Researcher: This site has largely nonpolar strands and helices bordered by charged loops, so a binder must cover oily side chains while accommodating the charges beside them. The target is a DNA-binding response regulator from Runella, possibly just one domain, and the binder is a nanobody.

Target sequence: MYMLFIADDHRLFVDGLRFIIDYATDYKLAGVVHNGHEVMPFLKKQPIDVLLLDIDLPGKSGKEVAIEVKRHYPKDELLLVKE

Starting nanobody: QVQLQESGGGLVQAGGSLRLSCAASERTPRVLVEGWFRQGPGKEREFAAAIIIPIGRTYYADSVKGRFTISRDNDKNTVYLQMNSLKPDDTAVYYCAALKLGKMNELLDPSDYNYWGQGTQVTVSS

Backbone model:
Amino acid sequence: MYMLFIADDHRLFVDGLRFIIDYATDYKLAGVVHNGHEVMPFLKKQPIDVLLLDIDLPGKSGKEVAIEVKRHYPKDELLLVKE
Amino acid sequence: QVQLQESGGGLVQAGGSLRLSCAASERTPRVLVEGWFRQGPGKEREFAAAIIIPIGRTYYADSVKGRFTISRDNDKNTVYLQMNSLKPDDTAVYYCAALKLGKMNELLDPSDYNYWGQGTQVTVSS
């Protein structure tokens, strides 16, 4: 089972999404944030396996966040996406 | 290992439609993304569409947005690309691809995709 964290500025229906992911996949939704500044504080509190990261994230850009995550959490896997 | 097989290519007049299929030989738990890339004459392989398997979210290149629709049948391990309002510029070899995550992966970068089909030719006549 893999812990999935989503950083995306689109408002998601978190409760519905969590149910679908946890029930129907090998993943469990660890959380969703909508601002780049929220990513590193989340990671300090909860380990994850996979970060789905929007490049065009408000606050701190997804590219800057990816660099920081790679430096401090090198075992975490990242998927960078762009709308 | 996963093997990908495209079908549905062919010759179509501008304004027409085609539906591409990509059958996967098995479901692989760590494959996060399935998508389509295309390579036109004299061009580099470029992203067309992708679906994030766990969440069903879809992404499209600007050049195909609104005309192409990616979808997935989980029971058949098959991804589809519905191509509508086709233009001569859509002429390309279309490749199905799948991404098994590594440490840092970009959705739009073909070099990050681990599994590829052999390609199917789409030709749009004017």

Numbering runs sequentially along each chain, with no antibody scheme. Where do we begin?

Modeller: Every structure and outcome here is predicted, and none rests on a binding measurement. Initially, the binder's CDR1 lies against target Tyr2, Tyr27, Glu77 and Leu79, while CDR2 reaches Leu17, Ile21 and Asp8. CDR3 pairs its backbone with the target strand at Leu78 and Leu80. Each step mutates the binder and is compared with the incumbent, the best design so far.

Researcher: What does isoleucine in place of Pro54 do? That CDR2 proline rests against target Tyr27.

Modeller: It is expected to help, and this becomes the incumbent. Isoleucine keeps Tyr27 and also reaches target Leu4 and Thr25, while binder Pro29 gains a backbone hydrogen bond to Tyr27. The branched side chain probably fills this mostly nonpolar patch more completely.

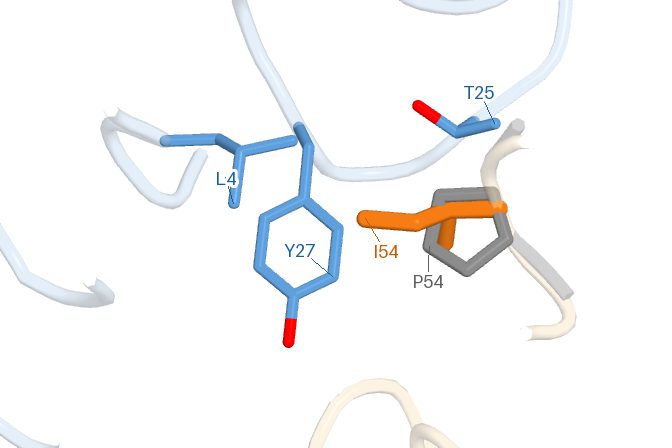
Isoleucine (orange) in place of Pro54 (gray), with target Leu4, Thr25 and Tyr27 (blue). Dashes in these pictures mark polar contacts in a single prediction; some don't hold up in repeat predictions, and the text doesn't count them.

Researcher: Take lysine in place of Pro29 and serine in place of Gly102. Besides that hydrogen bond, the proline contacts target Tyr2 and Asp26; the glycine grazes target Glu77 and Leu78.

Modeller: The pair is expected to hurt. Lysine forms a salt bridge with Asp26 but loses Tyr2, and serine stays as marginal as glycine. An exposed salt bridge may be poor compensation for the proline's fit, though the mutations aren't separated.

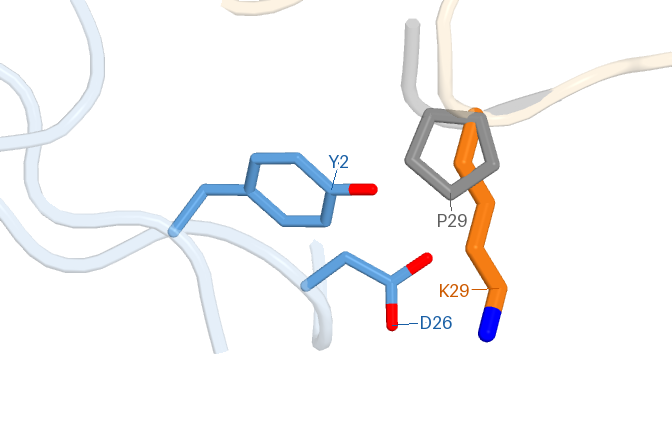
Lysine in place of Pro29, with target Tyr2 and Asp26.

Researcher: And isoleucine in place of Pro29 alone, giving up the same ring beside target Tyr2, Asp26 and Tyr27?

Modeller: That is expected to hurt badly. Isoleucine only brushes Asp26 and Tyr27, and the backbone hydrogen bonds from position 29 and binder Lys103 disappear. Since both charged and nonpolar replacements lose Tyr2, proline's rigid shape seems to be what suits this spot.

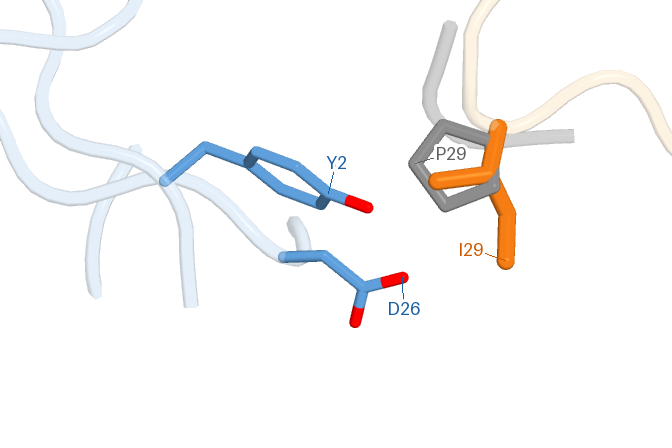
Isoleucine in place of Pro29, with target Tyr2 and Asp26.

Researcher: What about histidine in place of Arg27, a CDR1 residue with no lasting target contact?

Modeller: No real change is expected, so the incumbent stays. Histidine finds no partner either, which probably explains the indifference.

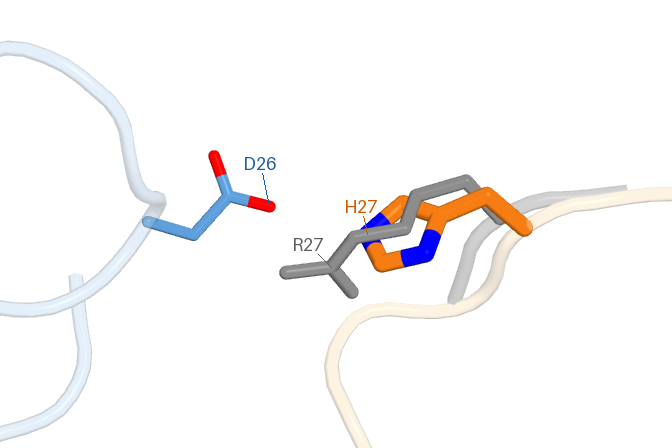
Histidine in place of Arg27, with target Asp26.

Researcher: In CDR3, Lys103 pairs its backbone with target Leu78. How does arginine in place of Lys103 fare?

Modeller: The expected effect is negligible, and lysine stays. Arginine retains the pairing and adds contact with target Pro74, including a hydrogen bond to its backbone. That extra bond apparently counts for little.

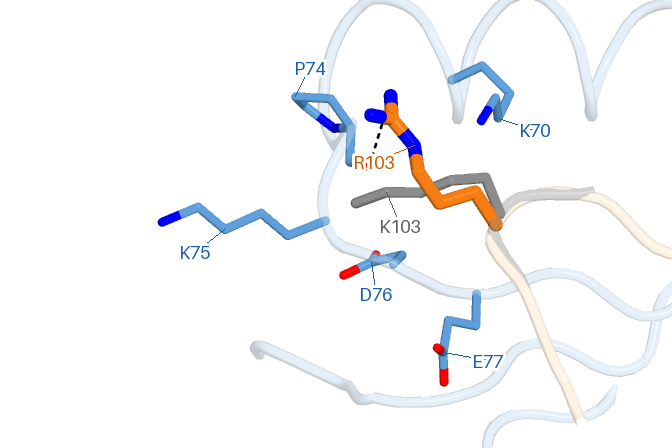
Arginine in place of Lys103, with target Lys70 and Pro74 through Glu77.

Researcher: Consider tryptophan in place of Arg57 and isoleucine in place of Leu107. The arginine forms a salt bridge with target Asp8 and hydrogen-bonds to His10; the leucine touches target Val81 and pairs backbones with Leu80.

Modeller: Together they are expected to help greatly, giving a new incumbent. Tryptophan spreads across target Ile6, Asp8, Arg11 and Leu52, while isoleucine reproduces leucine's contacts. Binder Thr58 and Tyr59 now engage Arg11, and framework Lys65 bonds to the backbone of target Glu83. Burying the broad ring plausibly outweighs the lost salt bridge, but neither mutation is tested alone.

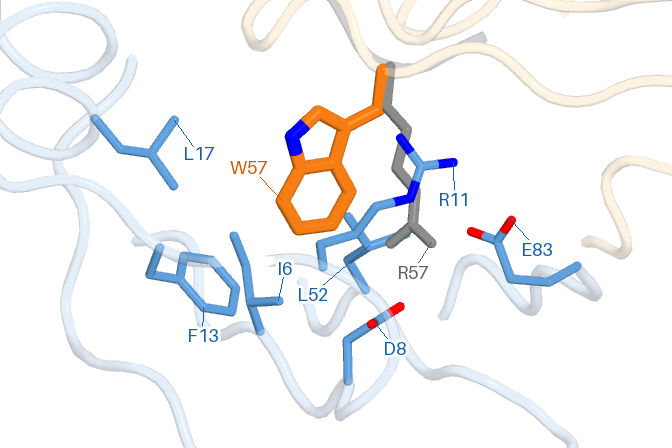
Tryptophan in place of Arg57, with target residues including Ile6, Asp8, Arg11 and Leu52.

Researcher: What happens with leucine in place of Tyr59 and tyrosine in place of Asn105? Tyr59 lies against target Arg11, Val81 and Glu83, and Asn105 pairs backbones with target Leu78 and Leu80.

Modeller: They are expected to hurt considerably. Leucine just skims target Val81 and Lys82, Tyr105 keeps only the Leu80 pairing, and binder Trp57 and Thr58 lose Arg11. Weakened CDR2 packing, frayed strand pairing or both could be responsible.

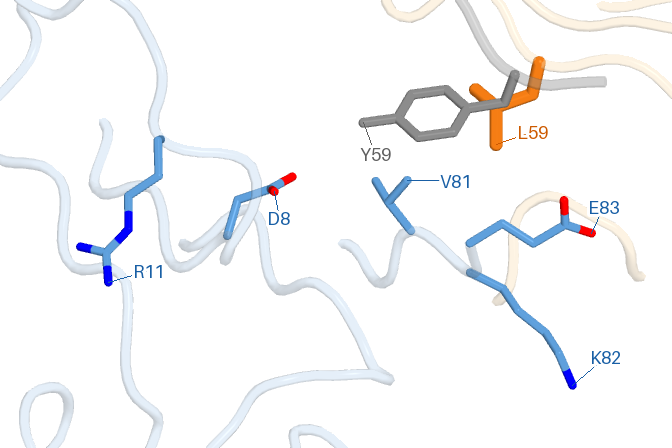
Leucine in place of Tyr59, with target Asp8, Arg11, Val81, Lys82 and Glu83.

Researcher: Next come valine in place of Thr58, whose backbone bonds to target Arg11, and phenylalanine in place of Leu101, which touches target Val50 and Glu77.

Modeller: This step is expected to hurt a great deal. Yet valine keeps the bond, and phenylalanine keeps both neighbours while adding target Tyr2. Binder Ile52 does lose target Leu79, but the contacts don't explain so large a setback.

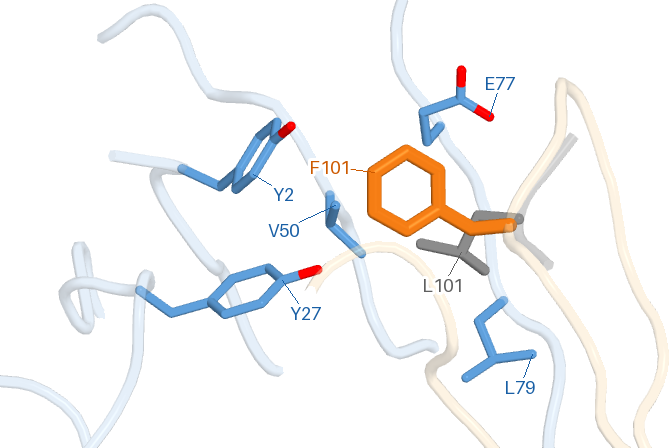
Phenylalanine in place of Leu101, with target Tyr2, Tyr27, Val50, Glu77 and Leu79.

Researcher: What of glutamine in place of Lys103, the residue backbone-paired with target Leu78?

Modeller: It is expected to make little difference, and lysine remains. The pairing survives again. With lysine, arginine and glutamine performing alike, the backbone seems more important here than the charge.

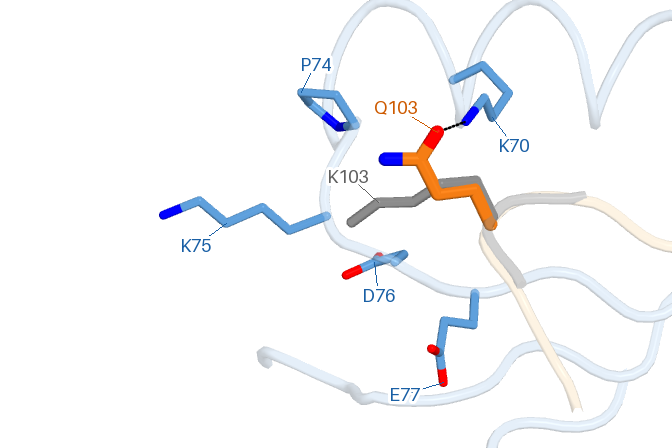
Glutamine in place of Lys103, with target Lys70 and Pro74 through Glu77.

Researcher: Suppose we have glutamate in place of Ile54, which sits against target Tyr27, and lysine in place of Gly102, at the fringe of target Glu77 and Leu78.

Modeller: Expect that to hurt severely. Glutamate bonds to the backbone of target Asp26, but brings like charges together and leaves Tyr27. Binder Pro29 loses its bond to Tyr27, and lysine scarcely meets Glu77. Repulsion is a likely contributor, though lysine may share the blame.

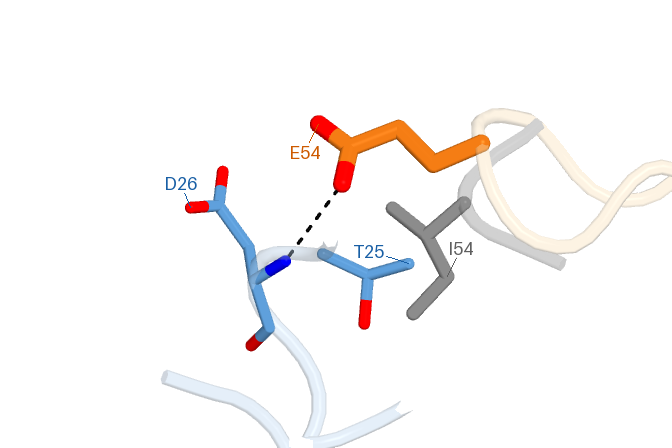
Glutamate in place of Ile54, with target Thr25 and Asp26, the old binder overlaid on the new pose.

Researcher: How about threonine in place of Trp57 and isoleucine in place of Leu101? The tryptophan covers target Ile6, Asp8, Arg11 and Leu52; the leucine meets target Val50 and Glu77.

Modeller: These are expected to hurt. Threonine makes no persistent contact, and the neighbouring links to target Arg11 and Glu83 that arrived with tryptophan vanish. Isoleucine trades Val50 for target Leu79. This fits the idea that the large ring supports its neighbours, without isolating it.

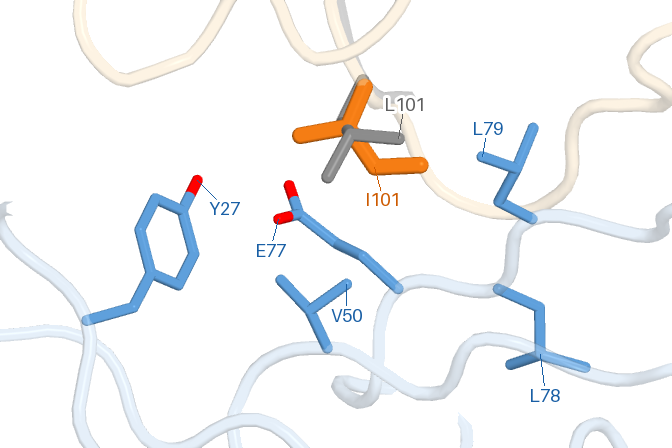
Isoleucine in place of Leu101, with target Tyr27, Val50, Glu77, Leu78 and Leu79.

Researcher: And tyrosine in place of Ile54, beside target Tyr27, with lysine in place of Leu101, beside target Val50 and Glu77?

Modeller: The combination is expected to hurt sharply. The binder shifts, putting tyrosine against target Ile20 and Ala24 and lysine against Tyr2, while binder Pro29 loses target Asp26 and Tyr27. The ring may be too bulky, or the charge unwelcome near Val50.

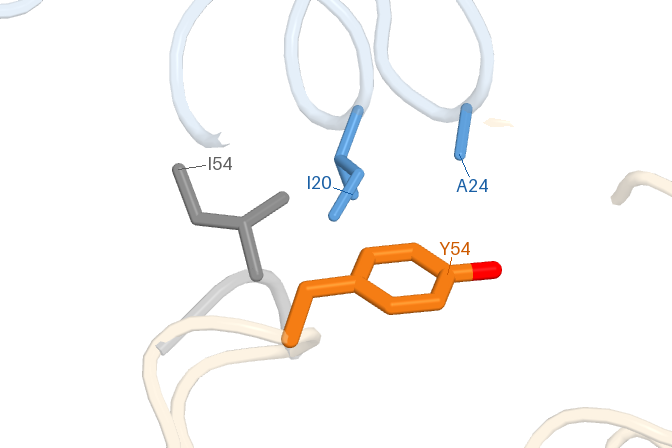
Tyrosine in place of Ile54, with target Ile20 and Ala24, the old binder overlaid on the new pose.

Researcher: Take isoleucine in place of Arg27, which has no stable partner, and aspartate in place of Leu108, which leans on target Lys82.

Modeller: They are expected to help, and both enter the incumbent. Neither new residue holds a target contact. Elsewhere, binder Pro29 touches target Tyr2, and Asn105 adds contact with target Leu79 and a hydrogen bond to Leu78's backbone. The benefit may be indirect, through loop shape or overall charge; the contacts don't settle it.

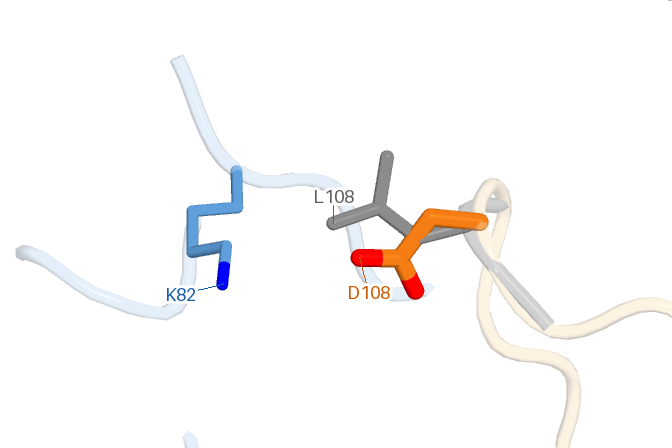
Aspartate in place of Leu108, with target Lys82.

Researcher: What follows from leucine in place of Thr58 and arginine in place of Tyr59? Both old residues engage target Arg11, and the tyrosine also touches Val81 and Glu83.

Modeller: This is expected to hurt heavily. Leucine loses the backbone bond. Arginine stays by Glu83 and bonds to target Lys82's backbone, but abandons Arg11 and Val81, and binder Trp57 loses Arg11 too. As with Leu59, removing the aromatic ring may loosen this cluster, though both cases include another mutation.

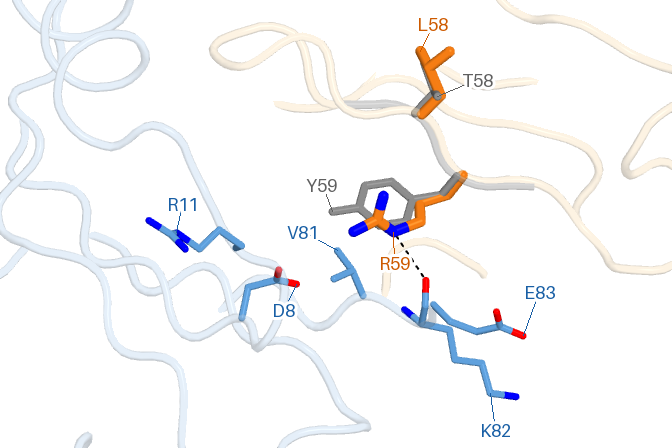
Arginine in place of Tyr59 and leucine in place of Thr58, with target Asp8, Arg11 and Val81 through Glu83.

Researcher: Consider glutamate in place of Ile54, now touching target Thr25 and Tyr27, with histidine in place of Leu101, on target Val50.

Modeller: Here the mutations are expected to hurt markedly. Histidine hydrogen-bonds to target Tyr27 and Glu77 but leaves Val50. Glutamate again sits close to target Asp26, and binder Pro29 loses its contacts. Seeing this with different partner mutations strengthens the case against an acid at 54.

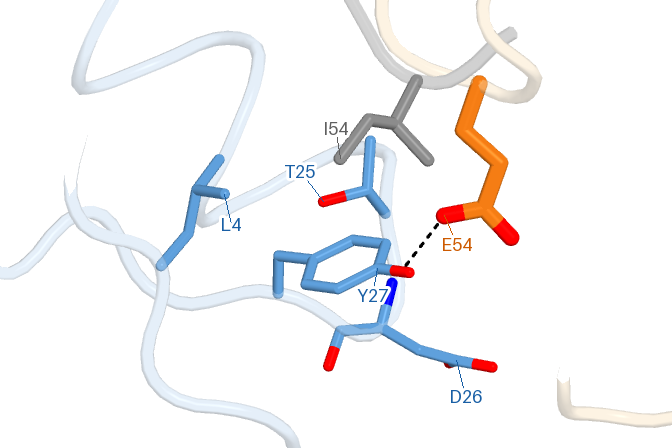
Glutamate in place of Ile54, with target Leu4, Thr25, Asp26 and Tyr27.

Researcher: What about histidine in place of Val33, which rests on target Leu79, plus arginine in place of Lys103, bonded to the backbones of target Lys75 and Leu78?

Modeller: They are expected to hurt drastically. No reliable binding arrangement emerges, so new contacts can't be described. Arginine alone is tolerated in an earlier incumbent, which casts suspicion on the larger, more polar histidine beside Leu79.

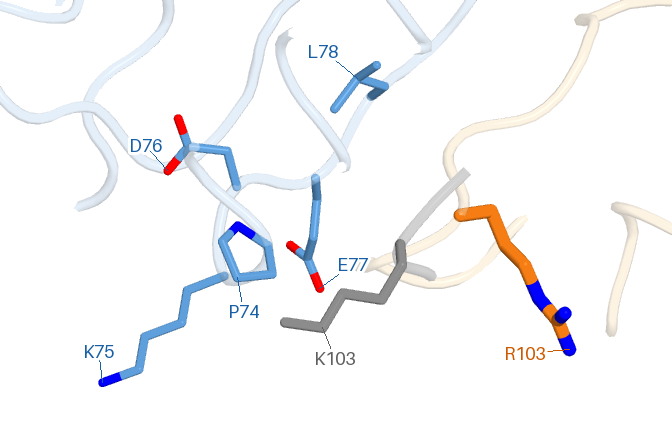
Arginine in place of Lys103, with target Pro74 through Leu78, the variant overlaid on the earlier design's pose.

Researcher: How do serine in place of Gly102 and phenylalanine in place of Met104 fare? The glycine skirts target Glu77 and Leu78; the methionine lies against target Ala66, Leu78 and Leu80.

Modeller: They are expected to leave things much as they are, so the incumbent holds. Serine remains peripheral, and phenylalanine keeps both leucines while exchanging Ala66 for target Lys70. This patch seems to accept either large nonpolar side chain.

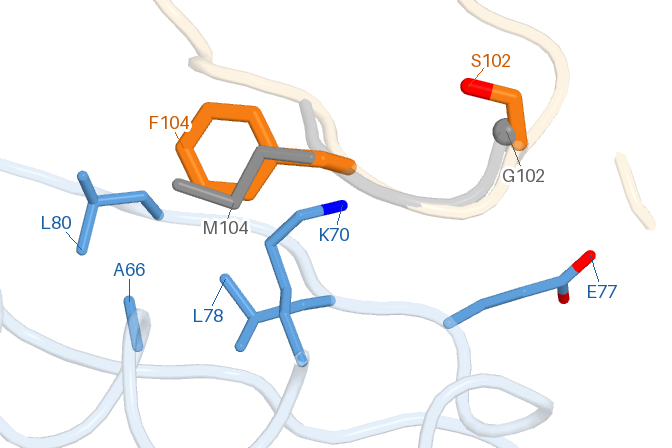
Phenylalanine in place of Met104 and serine in place of Gly102, with target Ala66, Lys70, Glu77, Leu78 and Leu80.

Researcher: And isoleucine in place of Leu32, against target Tyr27 and Leu79, with glutamate in place of Ile107, which touches target Val81 and pairs with Leu80?

Modeller: That pair is expected to hurt greatly. The binder's placement becomes too uncertain to read contacts from. A charge against Val81 could be costly, as could altered branching at 32, and this step can't distinguish them.

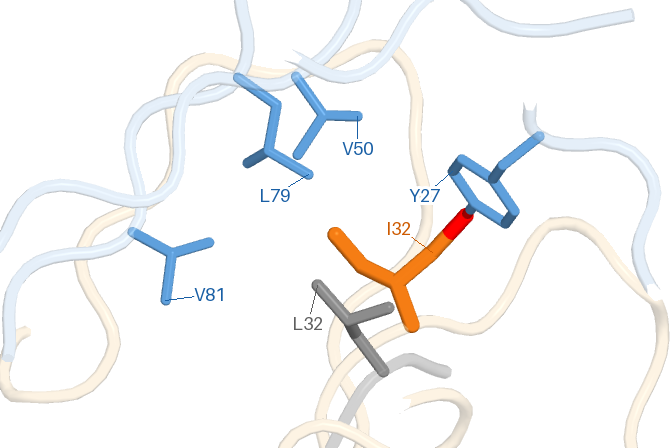
Isoleucine in place of Leu32, with target Tyr27, Val50, Leu79 and Val81.

Researcher: Which design comes out best overall?

Modeller: The one carrying Ile27, Ile54, Trp57, Ile107 and Asp108. It is predicted to be far better than the start, with a confidently modelled interface.

Final nanobody: QVQLQESGGGLVQAGGSLRLSCAASEITPRVLVEGWFRQGPGKEREFAAAIIIIIGWTYYADSVKGRFTISRDNDKNTVYLQMNSLKPDDTAVYYCAALKLGKMNEIDDPSDYNYWGQGTQVTVSS

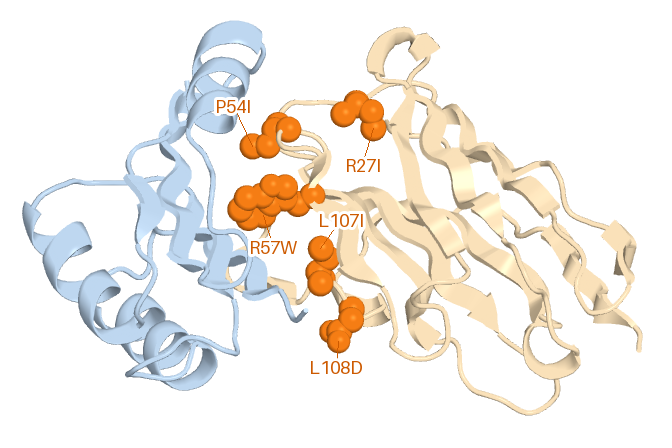
The final complex, with the target pale blue, the binder pale orange and side chains that differ from the start as orange spheres.

Researcher: So what does this target want from a binder?

Modeller: The predictions favor nonpolar coverage alongside backbone pairing. CDR3 residues 103, 105 and 107 pair with target Leu78 and Leu80; the side chain can vary at 103, while 107 suits an aliphatic one against Val81. Methionine or phenylalanine fits at 104. Binder Leu32, Val33 and Ile52 cover target Leu79, Leu101 covers Val50, and Ile55 meets Leu17 and Ile21, with binder Arg30 bridging to target Glu77.

They also favor proline at 29, isoleucine at 54 beside target Tyr27, and aromatic Trp57 and Tyr59 flanking Thr58 around target Arg11. They argue against replacing Pro29 and, less firmly because those mutations come in pairs, against an acid near target Asp26, a small residue at 57, and trading nonpolar contacts at 33, 101 or 107 for polar groups.